Changing an antibody against S-adenosylmethionine decarboxylase proenzyme

The target is S-adenosylmethionine decarboxylase proenzyme from Pseudomonadota: MKNLQSVVPIAPAATPRKATGLHLIGDLYGCLCDSRLMLDAEYLETFCKERVAAAGLTAVGSLFHSFGEGGGVTGVVVLAESHLSIHTWPEAGYVTLDVYVCNYTANNRPKAQKLFDDLQAAFNPKDPHLHRVDRA

The starting antibody Fv, with its heavy (H:) and light (L:) chains each numbered sequentially, is: VH: QVQLVQSGAEVKKPGASVKVSCKASGYTSTSGEDHWVRQAPGQGLEWMGRIITFSGSTKYAPRLQDRVTMTRDTSTSTVYMELSSLRSEDTAVYYCARDELGAKGPFEYWGQGTTVTVSS VL: DVVMTQSPLSLPVTLGQPASISCKSSQSLLYRYIKNSLNWFQQRPGQSPRRLIYEASNRSSGVPDRFSGSGSGTDFTLKISRVEAEDVGVYYCMQYRDSPYTFGQGTRLEIK

Folding the sequences together gives this model.
């Protein structure tokens, strides 16, 4: 084969998109953890951002809110590649946790898993209900 | 395991400032919540404030907030407490106390203490 | 500020006998009916404080099981089931529900 002529382009829809994201979801029951993780918005925000950095992910913003009397904390950390969200119900020892990463760079799955595992370990749930979703 | 090593004893005159350091080692994380507590001779314990090393966020006891400043150097895992406008009643042993973020409750580890003597 | 009041302030105890220290707060430490933000510390002569109990009843790592904490709301107790010679020192309770964090006056435990 001596020469390469012009190549006819494949139509834009000819290649299906591969799954590029990972969403890790936890319903954490019976948490036996430091009460500051459940009750203190500034403490939880700082902890989450530190764990994001430790996992090799980049936080670009965050917002955490304490419901004050009778409530826990709800929060989000915006990642360069996605997000982390968390909600605490201190009266029930219950936490909802989700970590989503766009797997565009192919290395984000191990980082997301490390972040999720670190957060789950810190909350120390007696009865974790975990779900893993691949996303397109 | 985790160690907190504080700077050495200091003798100061009234009106001066003192800066005490607290260096942490042996942590699984380089970040934590650091508190400062002082104890006058023969007296109990008084909380002075805290700094979160990751963010640099501070909170001070209202009685001291006009005179105390807490800072950190994350590259050396060191926190500092500076107390200005010293008075004789500031004579005390000054302790740092720390926990890793996400640990089981505050004040998990304590430094050895730094004696500060304020005399004219 | 939340005032923490300990009693007794001086506690002579015979070796091998139990000891009990009371700590009362001027406000409830039970945050939203869930957890009490109260620590107990031991300070042996010439040493830094050491945390014994966190959240009113949880023993810190390495603390002997002869130490126990109990109570809720405004009334808290530290118990030593069998006093040993190494237990000599001053014991402090501390609240961390509200800033500023505040300590009790201390209870000096002595061997008779």
């Amino acid at each position: 084969m001596k020469n390469l002529q012009s190549v006819v382009p494949i139509a834009p829809a000819a290649t299906p998109r591969k799954a590029t994201g990972l969403h890790l979801i936890g319903d954490l029951y019976g948490c036996l953890c430091d009460s500051r993780l459940m009750l203190d918005a500034e403490y939880l925000e700082t902890f989450c951002k530190e764990r994001v950095a430790a996992a090799g992910l980049t936080a670009v913003g965050s917002l955490f809110h304490s419901f004050g009397e009778g409530g826990g904390v709800t929060g989000v950390v915006v990642l360069a590649e996605s997000h982390l969200s968390i909600h605490t119900w201190p009266e029930a020892g219950y936490v909802t946790l989700d970590v989503y990463v766009c797997n565009y760079t192919a290395n984000n799955r191990p980082k997301a898993q490390k972040l999720f595992d670190d957060l789950q370990a810190a909350f120390n749930p007696k009865d974790p209900h975990l779900h893993r979703v691949d996303r397109a | 395991q985790v160690q907190l090593v504080q700077s050495g004893a200091e003798v100061k005159k009234p009106g001066a400032s003192v800066k005490v350091s607290c260096k942490a080692s042996g942590y699984t994380s380089t970040s934590g919540e650091d508190h400062w507590v002082r104890q006058a001779p023969g007296q109990g314990l008084e909380w002075m404030g805290r700094i979160i090393t990751f963010s640099g966020s501070t909170k001070y006891a209202p009685r001291l907030q006009d005179r105390v400043t807490m800072t950190r150097d994350t590259s050396t895992s060191t926190v500092y407490m500076e107390l200005s406008s010293l008075r004789s009643e500031d004579t005390a042993v000054y302790y740092c106390a720390r926990d890793e973020l996400g640990a089981k409750g505050p004040f998990e580890y304590w430094g050895q203490g730094t004696t500060v003597t304020v005399s004219s | 500020d939340v005032v923490m009041t300990q009693s007794p302030l001086s506690l002579p105890v015979t070796l091998g006998q139990p000891a009990s220290i009371s700590c009362k707060s001027s406000q409830s430490l039970l945050y939203r009916y869930i957890k009490n933000s109260l620590n107990w510390f031991q300070q042996r002569p010439g040493q830094s404080p050491r945390r014994l109990i966190y959240e009113a009843s949880n023993r810190s790592s390495g603390v002997p099981d002869r130490f126990s904490g109990s109570g809720s709301g405004t009334d808290f107790t530290l118990k030593i089931s069998r006093v040993e010679a190494e237990d000599v020192g001053v014991y402090y309770c501390m609240q961390y529900r509200d800033s500023p964090y505040t300590f009790g006056q201390g209870t000096r435990l002595e061997i008779k």

All structures and outcomes here come from computation, and none is measured by experiment.

In round 1, is binding gained or reduced with Y to I at position L:31? Result: neither; predicted binding is about the same. In CDR-L1, the tyrosine rests against target L39. Isoleucine keeps that contact and also meets target P90 and E91, but the added contacts bring no clear benefit. The starting design remains the incumbent, the best design so far.

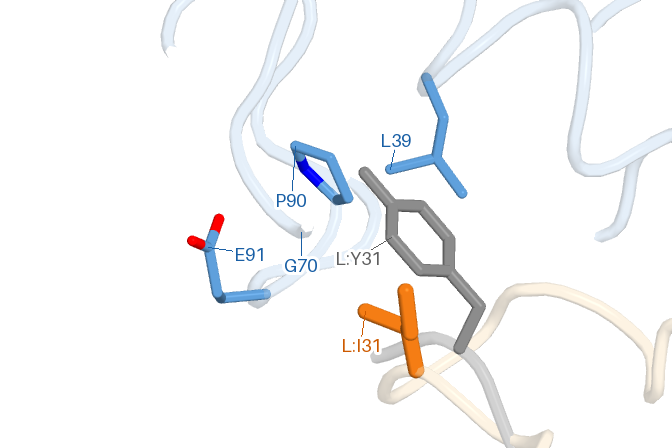
Y to I at L:31 near target L39, G70, P90 and E91, with the old side chain in gray, the new one in orange and target residues in blue. The close-ups each come from a single predicted structure, whose polar contacts are dashed; the text follows the consensus of the predictions, so the two can differ.

In round 2, does P to D at position H:106 impair binding? Result: yes, predicted binding is impaired. This CDR-H3 proline lies against target R36, and with aspartate the antibody has no reliable placement on the target. An acid might seem a natural partner for arginine, but the proline ring probably supplies a contact surface and a backbone constraint that aspartate cannot.

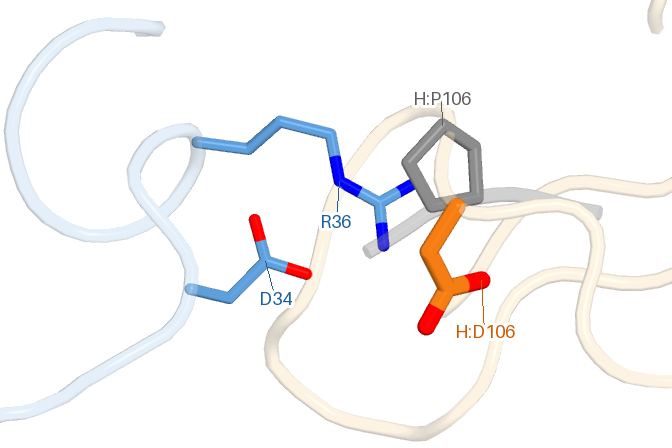
P to D at H:106, overlaid on the earlier pose beside target D34 and R36.

In round 3, should we expect G to N at position H:105 to boost binding? Result: no, expect a decline. The glycine, also in CDR-H3, makes a backbone hydrogen bond to target D34, while the asparagine variant's pose is uncertain. Glycine can adopt backbone angles that are costly for other residues, and the loop may need that freedom.

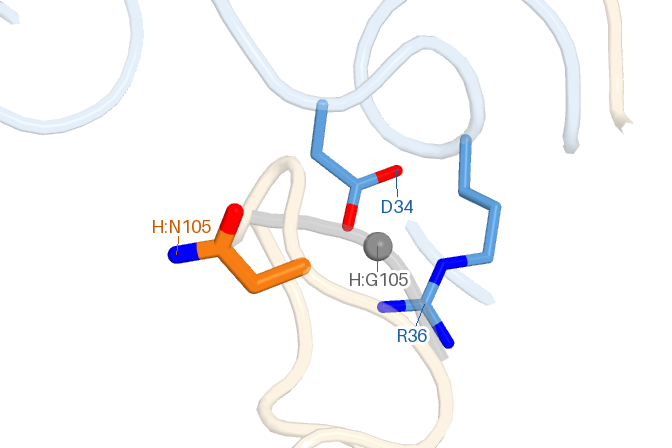
G to N at H:105, overlaid on the earlier pose with target D34 and R36.

Round 4, true or false: compared with the incumbent, G to Y at position H:105 changes binding very little? Result: false; predicted binding deteriorates. The glycine's hydrogen bond to target D34 again gives way to an uncertain pose. Since a small amide and a large ring both do worse, the likely problem is giving up glycine itself.

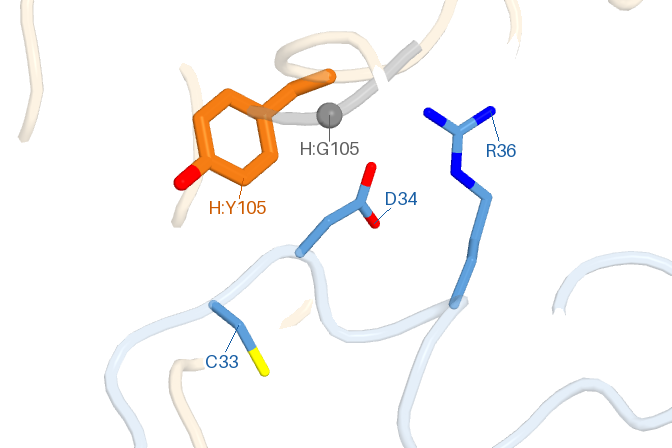
G to Y at H:105, shown with target C33, D34 and R36.

In round 5, after G to Q at position H:102, how well does the antibody bind? Result: less well than before, by prediction. This CDR-H3 glycine hydrogen bonds through its backbone to Y43, on a target helix. With glutamine, no dependable complex emerges, perhaps because a side chain hinders the close approach that the bond requires.

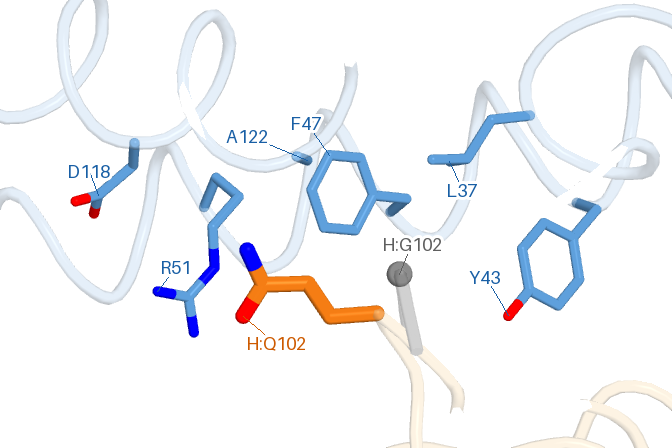
G to Q at H:102 among target L37, Y43, F47, R51, D118 and A122.

In round 6, is binding gained or reduced with G to I at position H:102? Result: predicted binding is reduced. Where glycine bonds to target Y43, isoleucine leaves the placement in doubt. A hydrophobic side chain fails here just as a polar one does, which suggests a limit on space or backbone shape.

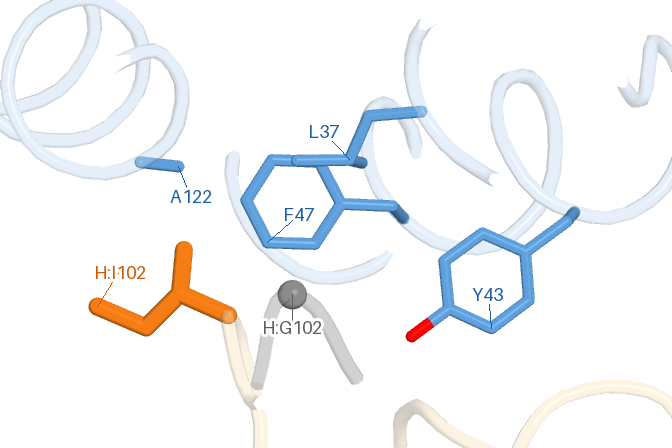
G to I at H:102, overlaid on the earlier pose near target L37, Y43, F47 and A122.

In round 7, does S to M at position H:29 impair binding? Result: no; predicted binding is left intact. Neither serine nor the longer methionine makes a lasting contact with the target from this CDR-H1 position. The incumbent keeps its serine.

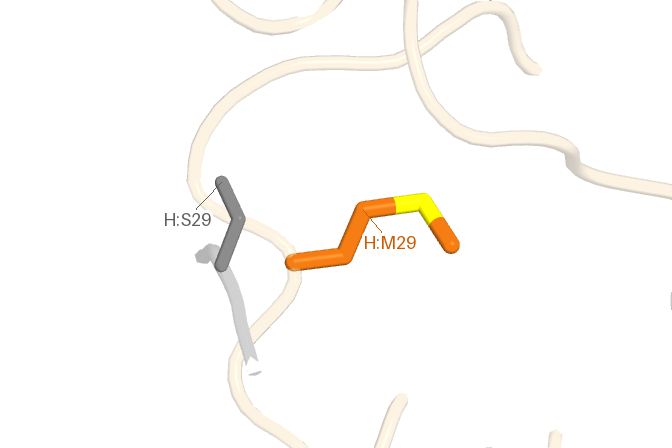
S to M at H:29, with no target residue near enough to draw.

In round 8, should we expect P to E at position H:106 to boost binding? Result: no, expect weaker binding. Glutamate reaches farther than aspartate, yet it too trades the proline's contact with target R36 for an unreliable pose. Extra reach apparently does not make up for losing the ring.

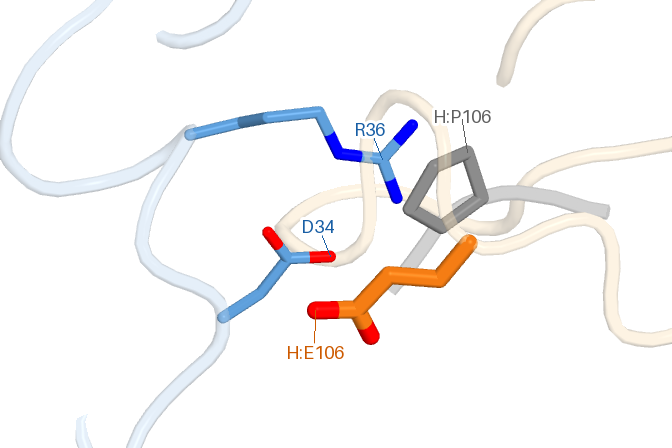
P to E at H:106, overlaid on the earlier pose next to target D34 and R36.

Round 9, true or false: compared with the incumbent, K to R at position H:104 changes binding very little? Result: false; predicted binding improves greatly. The CDR-H3 lysine only grazes target D34, whereas arginine settles against it, and neighboring H:A103 gains a backbone hydrogen bond to target R36. Both side chains are positive, so the gain plausibly comes from arginine's broad, flat end group helping to seat the loop. This variant becomes the incumbent.

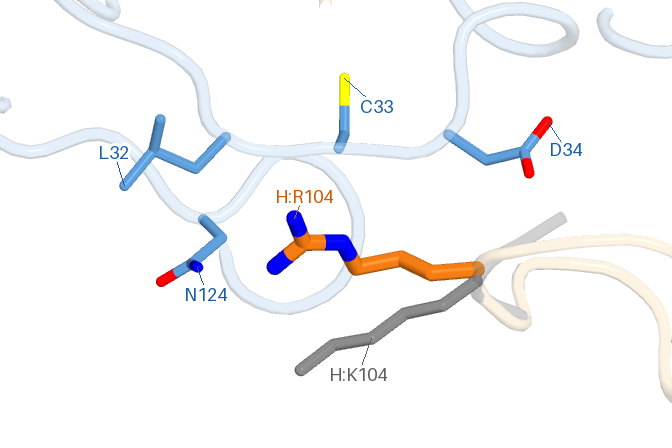
K to R at H:104, shown with target L32, C33, D34 and N124.

In round 10, after I to L at position L:34, how well does the antibody bind? Result: it is predicted to bind less well than before. In CDR-L1, isoleucine fits against target S35, M38 and P90. Leucine keeps the first two but loses P90. The side chains are equal in size, so where they branch seems to matter for this patch.

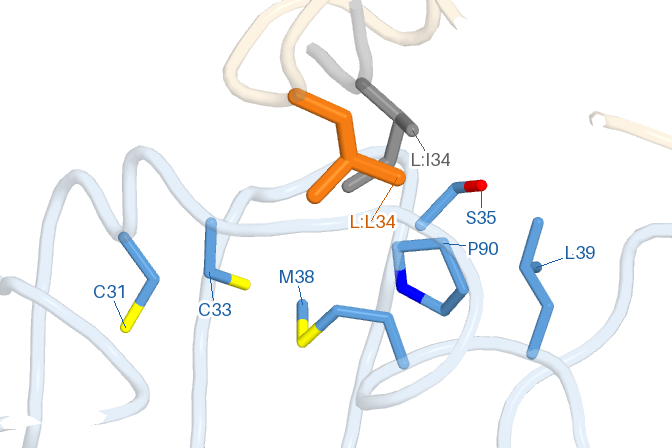
I to L at L:34 among target residues including S35, M38, L39 and P90.

In round 11, is binding gained or reduced with D to Q at position L:98? Result: predicted binding is sharply reduced. The CDR-L3 aspartate has no consistent contact with the target, and glutamine merely brushes target E69. These contacts do not explain so large a loss.

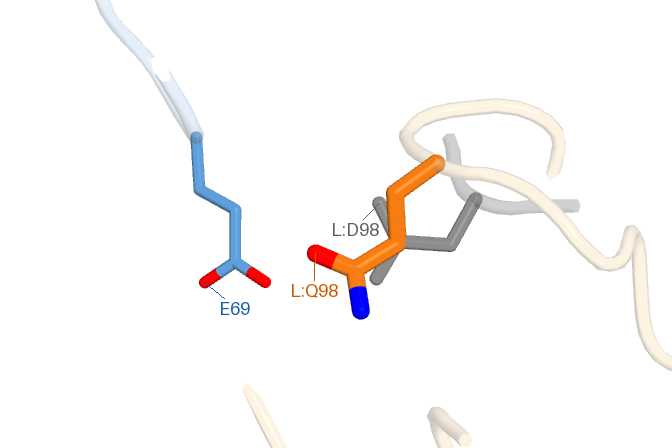
D to Q at L:98, shown with target E69.

In round 12, does K to P at position L:35 impair binding? Result: no, it improves predicted binding. The CDR-L1 lysine hardly reaches target L32, while proline sits against it. Elsewhere, H:E33 gains close contact with target R36, and L:R32 loses contact with target E91. A compact nonpolar ring probably suits the target's leucine better than a flexible charged chain, and it may steady the loop. The change joins H:R104 in the incumbent.

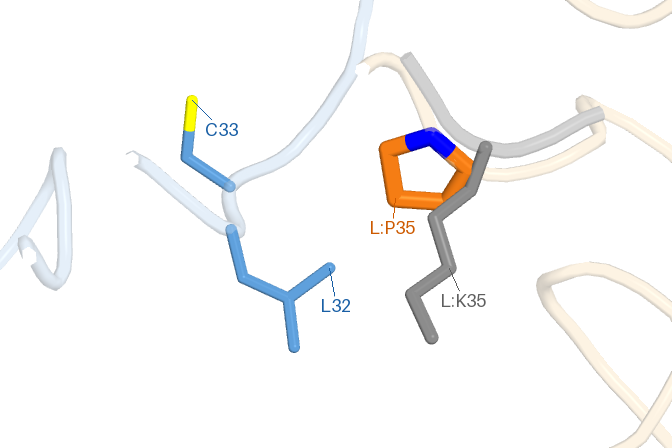
K to P at L:35 beside target L32 and C33.

In round 13, should we expect P to E at position H:106 to boost binding in this updated incumbent? Result: no, expect a steep decline. Proline still rests on target R36, and glutamate again leaves the complex without a trustworthy pose. The changes adopted since round 8 do not make this one tolerable.

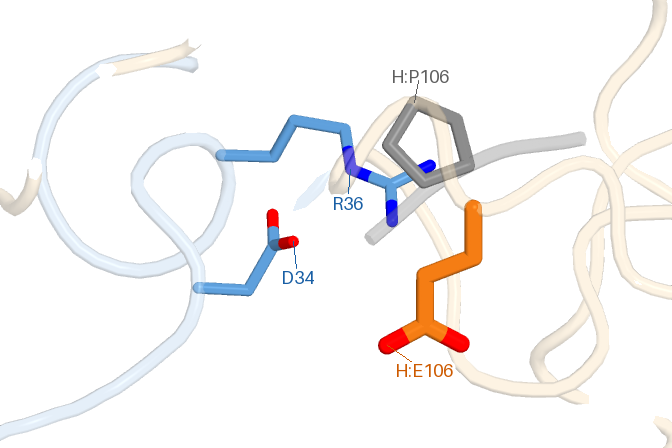
P to E at H:106, laid onto the earlier design's pose with target D34 and R36.

Round 14, true or false: compared with the incumbent, F to L at position H:54 changes binding very little? Result: true, according to the prediction. The CDR-H2 phenylalanine spans target T46, K49, E50 and A53, while leucine covers only T46 and E50. H:S31 also loses contact with target E50, and H:R104 with target C33 and D34, while H:E33 comes near the like charge of target D40. In return, H:R50 gains a salt bridge to target D40 and H:S55 a hydrogen bond to target T46. Gains and losses appear to cancel, and phenylalanine stays.

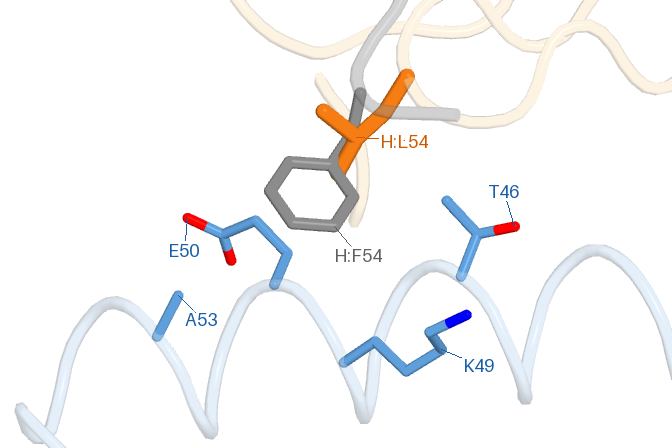
F to L at H:54, shown with target T46, K49, E50 and A53.

In round 15, after E to R at position H:33, how well does the antibody bind? Result: expect it to bind less well than before. The CDR-H1 glutamate forms a salt bridge with target R36 and touches target Y43. Arginine keeps the Y43 contact but puts a positive charge beside R36. Although L:Y101 gains a hydrogen bond to target R36, H:A103 loses its own, H:K59 loses a salt bridge to target D40, and H:L101 loses contact with target E50. Charge repulsion is a likely cause.

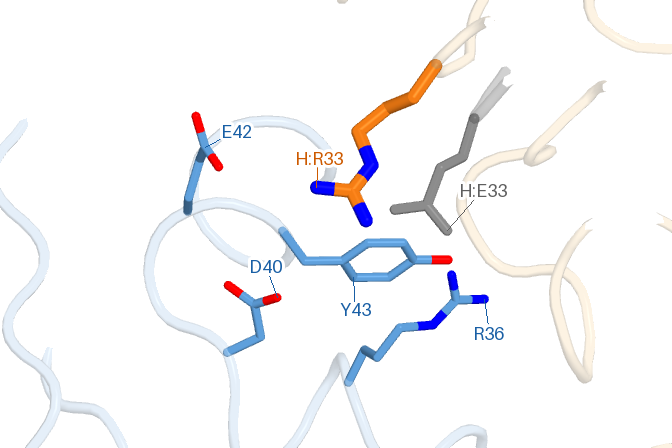
E to R at H:33 near target R36, D40, E42 and Y43.

In round 16, is binding gained or reduced with I to L at position H:52? Result: a gain is predicted. Both side chains lie against target Y43 and T46 from CDR-H2. The difference appears nearby, where H:S55 now touches target T46 and hydrogen bonds to it. Leucine's different branching may let the loop settle better on the helix. The change is carried into the incumbent.

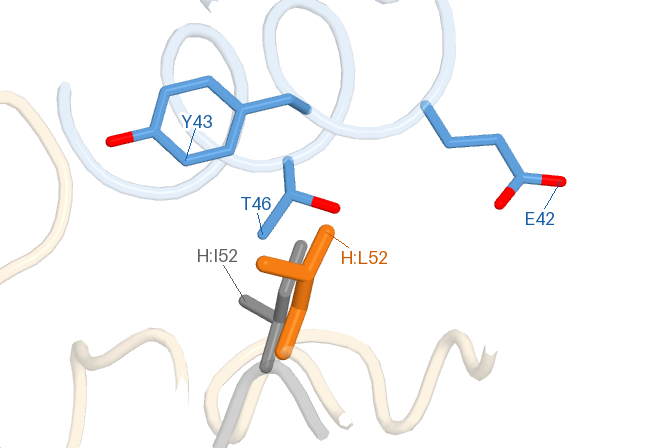
I to L at H:52 beside target E42, Y43 and T46.

In round 17, does E to V at position H:33 impair binding? Result: no; predicted binding stays about the same. Valine gives up the salt bridge and only skims target R36 and Y43. That suggests the bridge is dispensable, and that the trouble in round 15 comes from arginine's charge or bulk. The incumbent keeps its glutamate.

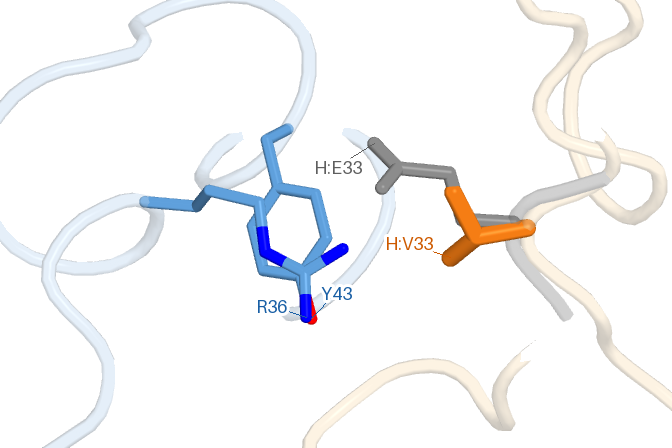
E to V at H:33, shown with target R36 and Y43.

The best design overall combines K to R at H:104, K to P at L:35 and I to L at H:52. Its modelled interface is confident, and it is predicted to bind far better than the starting antibody. Its sequence is: VH: QVQLVQSGAEVKKPGASVKVSCKASGYTSTSGEDHWVRQAPGQGLEWMGRILTFSGSTKYAPRLQDRVTMTRDTSTSTVYMELSSLRSEDTAVYYCARDELGARGPFEYWGQGTTVTVSS VL: DVVMTQSPLSLPVTLGQPASISCKSSQSLLYRYIPNSLNWFQQRPGQSPRRLIYEASNRSSGVPDRFSGSGSGTDFTLKISRVEAEDVGVYYCMQYRDSPYTFGQGTRLEIK

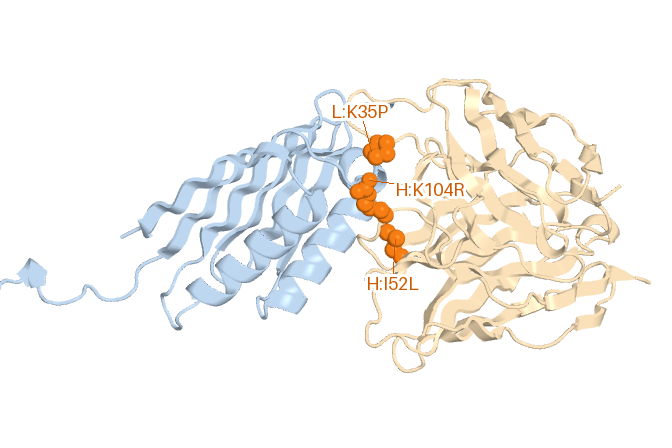
The whole final complex, with the target in pale blue, the antibody in pale orange and side chains that differ from the start as orange spheres.

What does this target want from a binder? The predictions favor a closely fitted CDR-H3 around target D34, R36 and Y43. That means glycine at H:102 and H:105 for backbone hydrogen bonds, proline at H:106 against target R36, and arginine at H:104 against target L32 and D34. The best design also pairs opposite charges: H:D99 and H:E33 meet target R36, H:R50 meets target D40 and E42, and H:K59 meets target D40. Of these charged partners, only H:E33 is varied, and neutral valine serves about as well.

Along the target helix from Y43 to A53, the predictions favor hydrophobic side chains, with leucine at H:52 and either phenylalanine or leucine at H:54. H:L101 lies on the same surface, and serines at H:31, H:55 and H:57 add hydrogen bonds. In the light chain, they favor isoleucine at L:34, which reaches target P90, and proline at L:35.

The predictions argue against adding side chains at the two CDR-H3 glycines, putting an acid at H:106, or placing arginine at H:33 beside target R36. They also favor keeping aspartate over glutamine at L:98, despite its lack of a steady contact. Similar residues should not be assumed interchangeable: isoleucine to leucine improves predicted binding at H:52 and weakens it at L:34.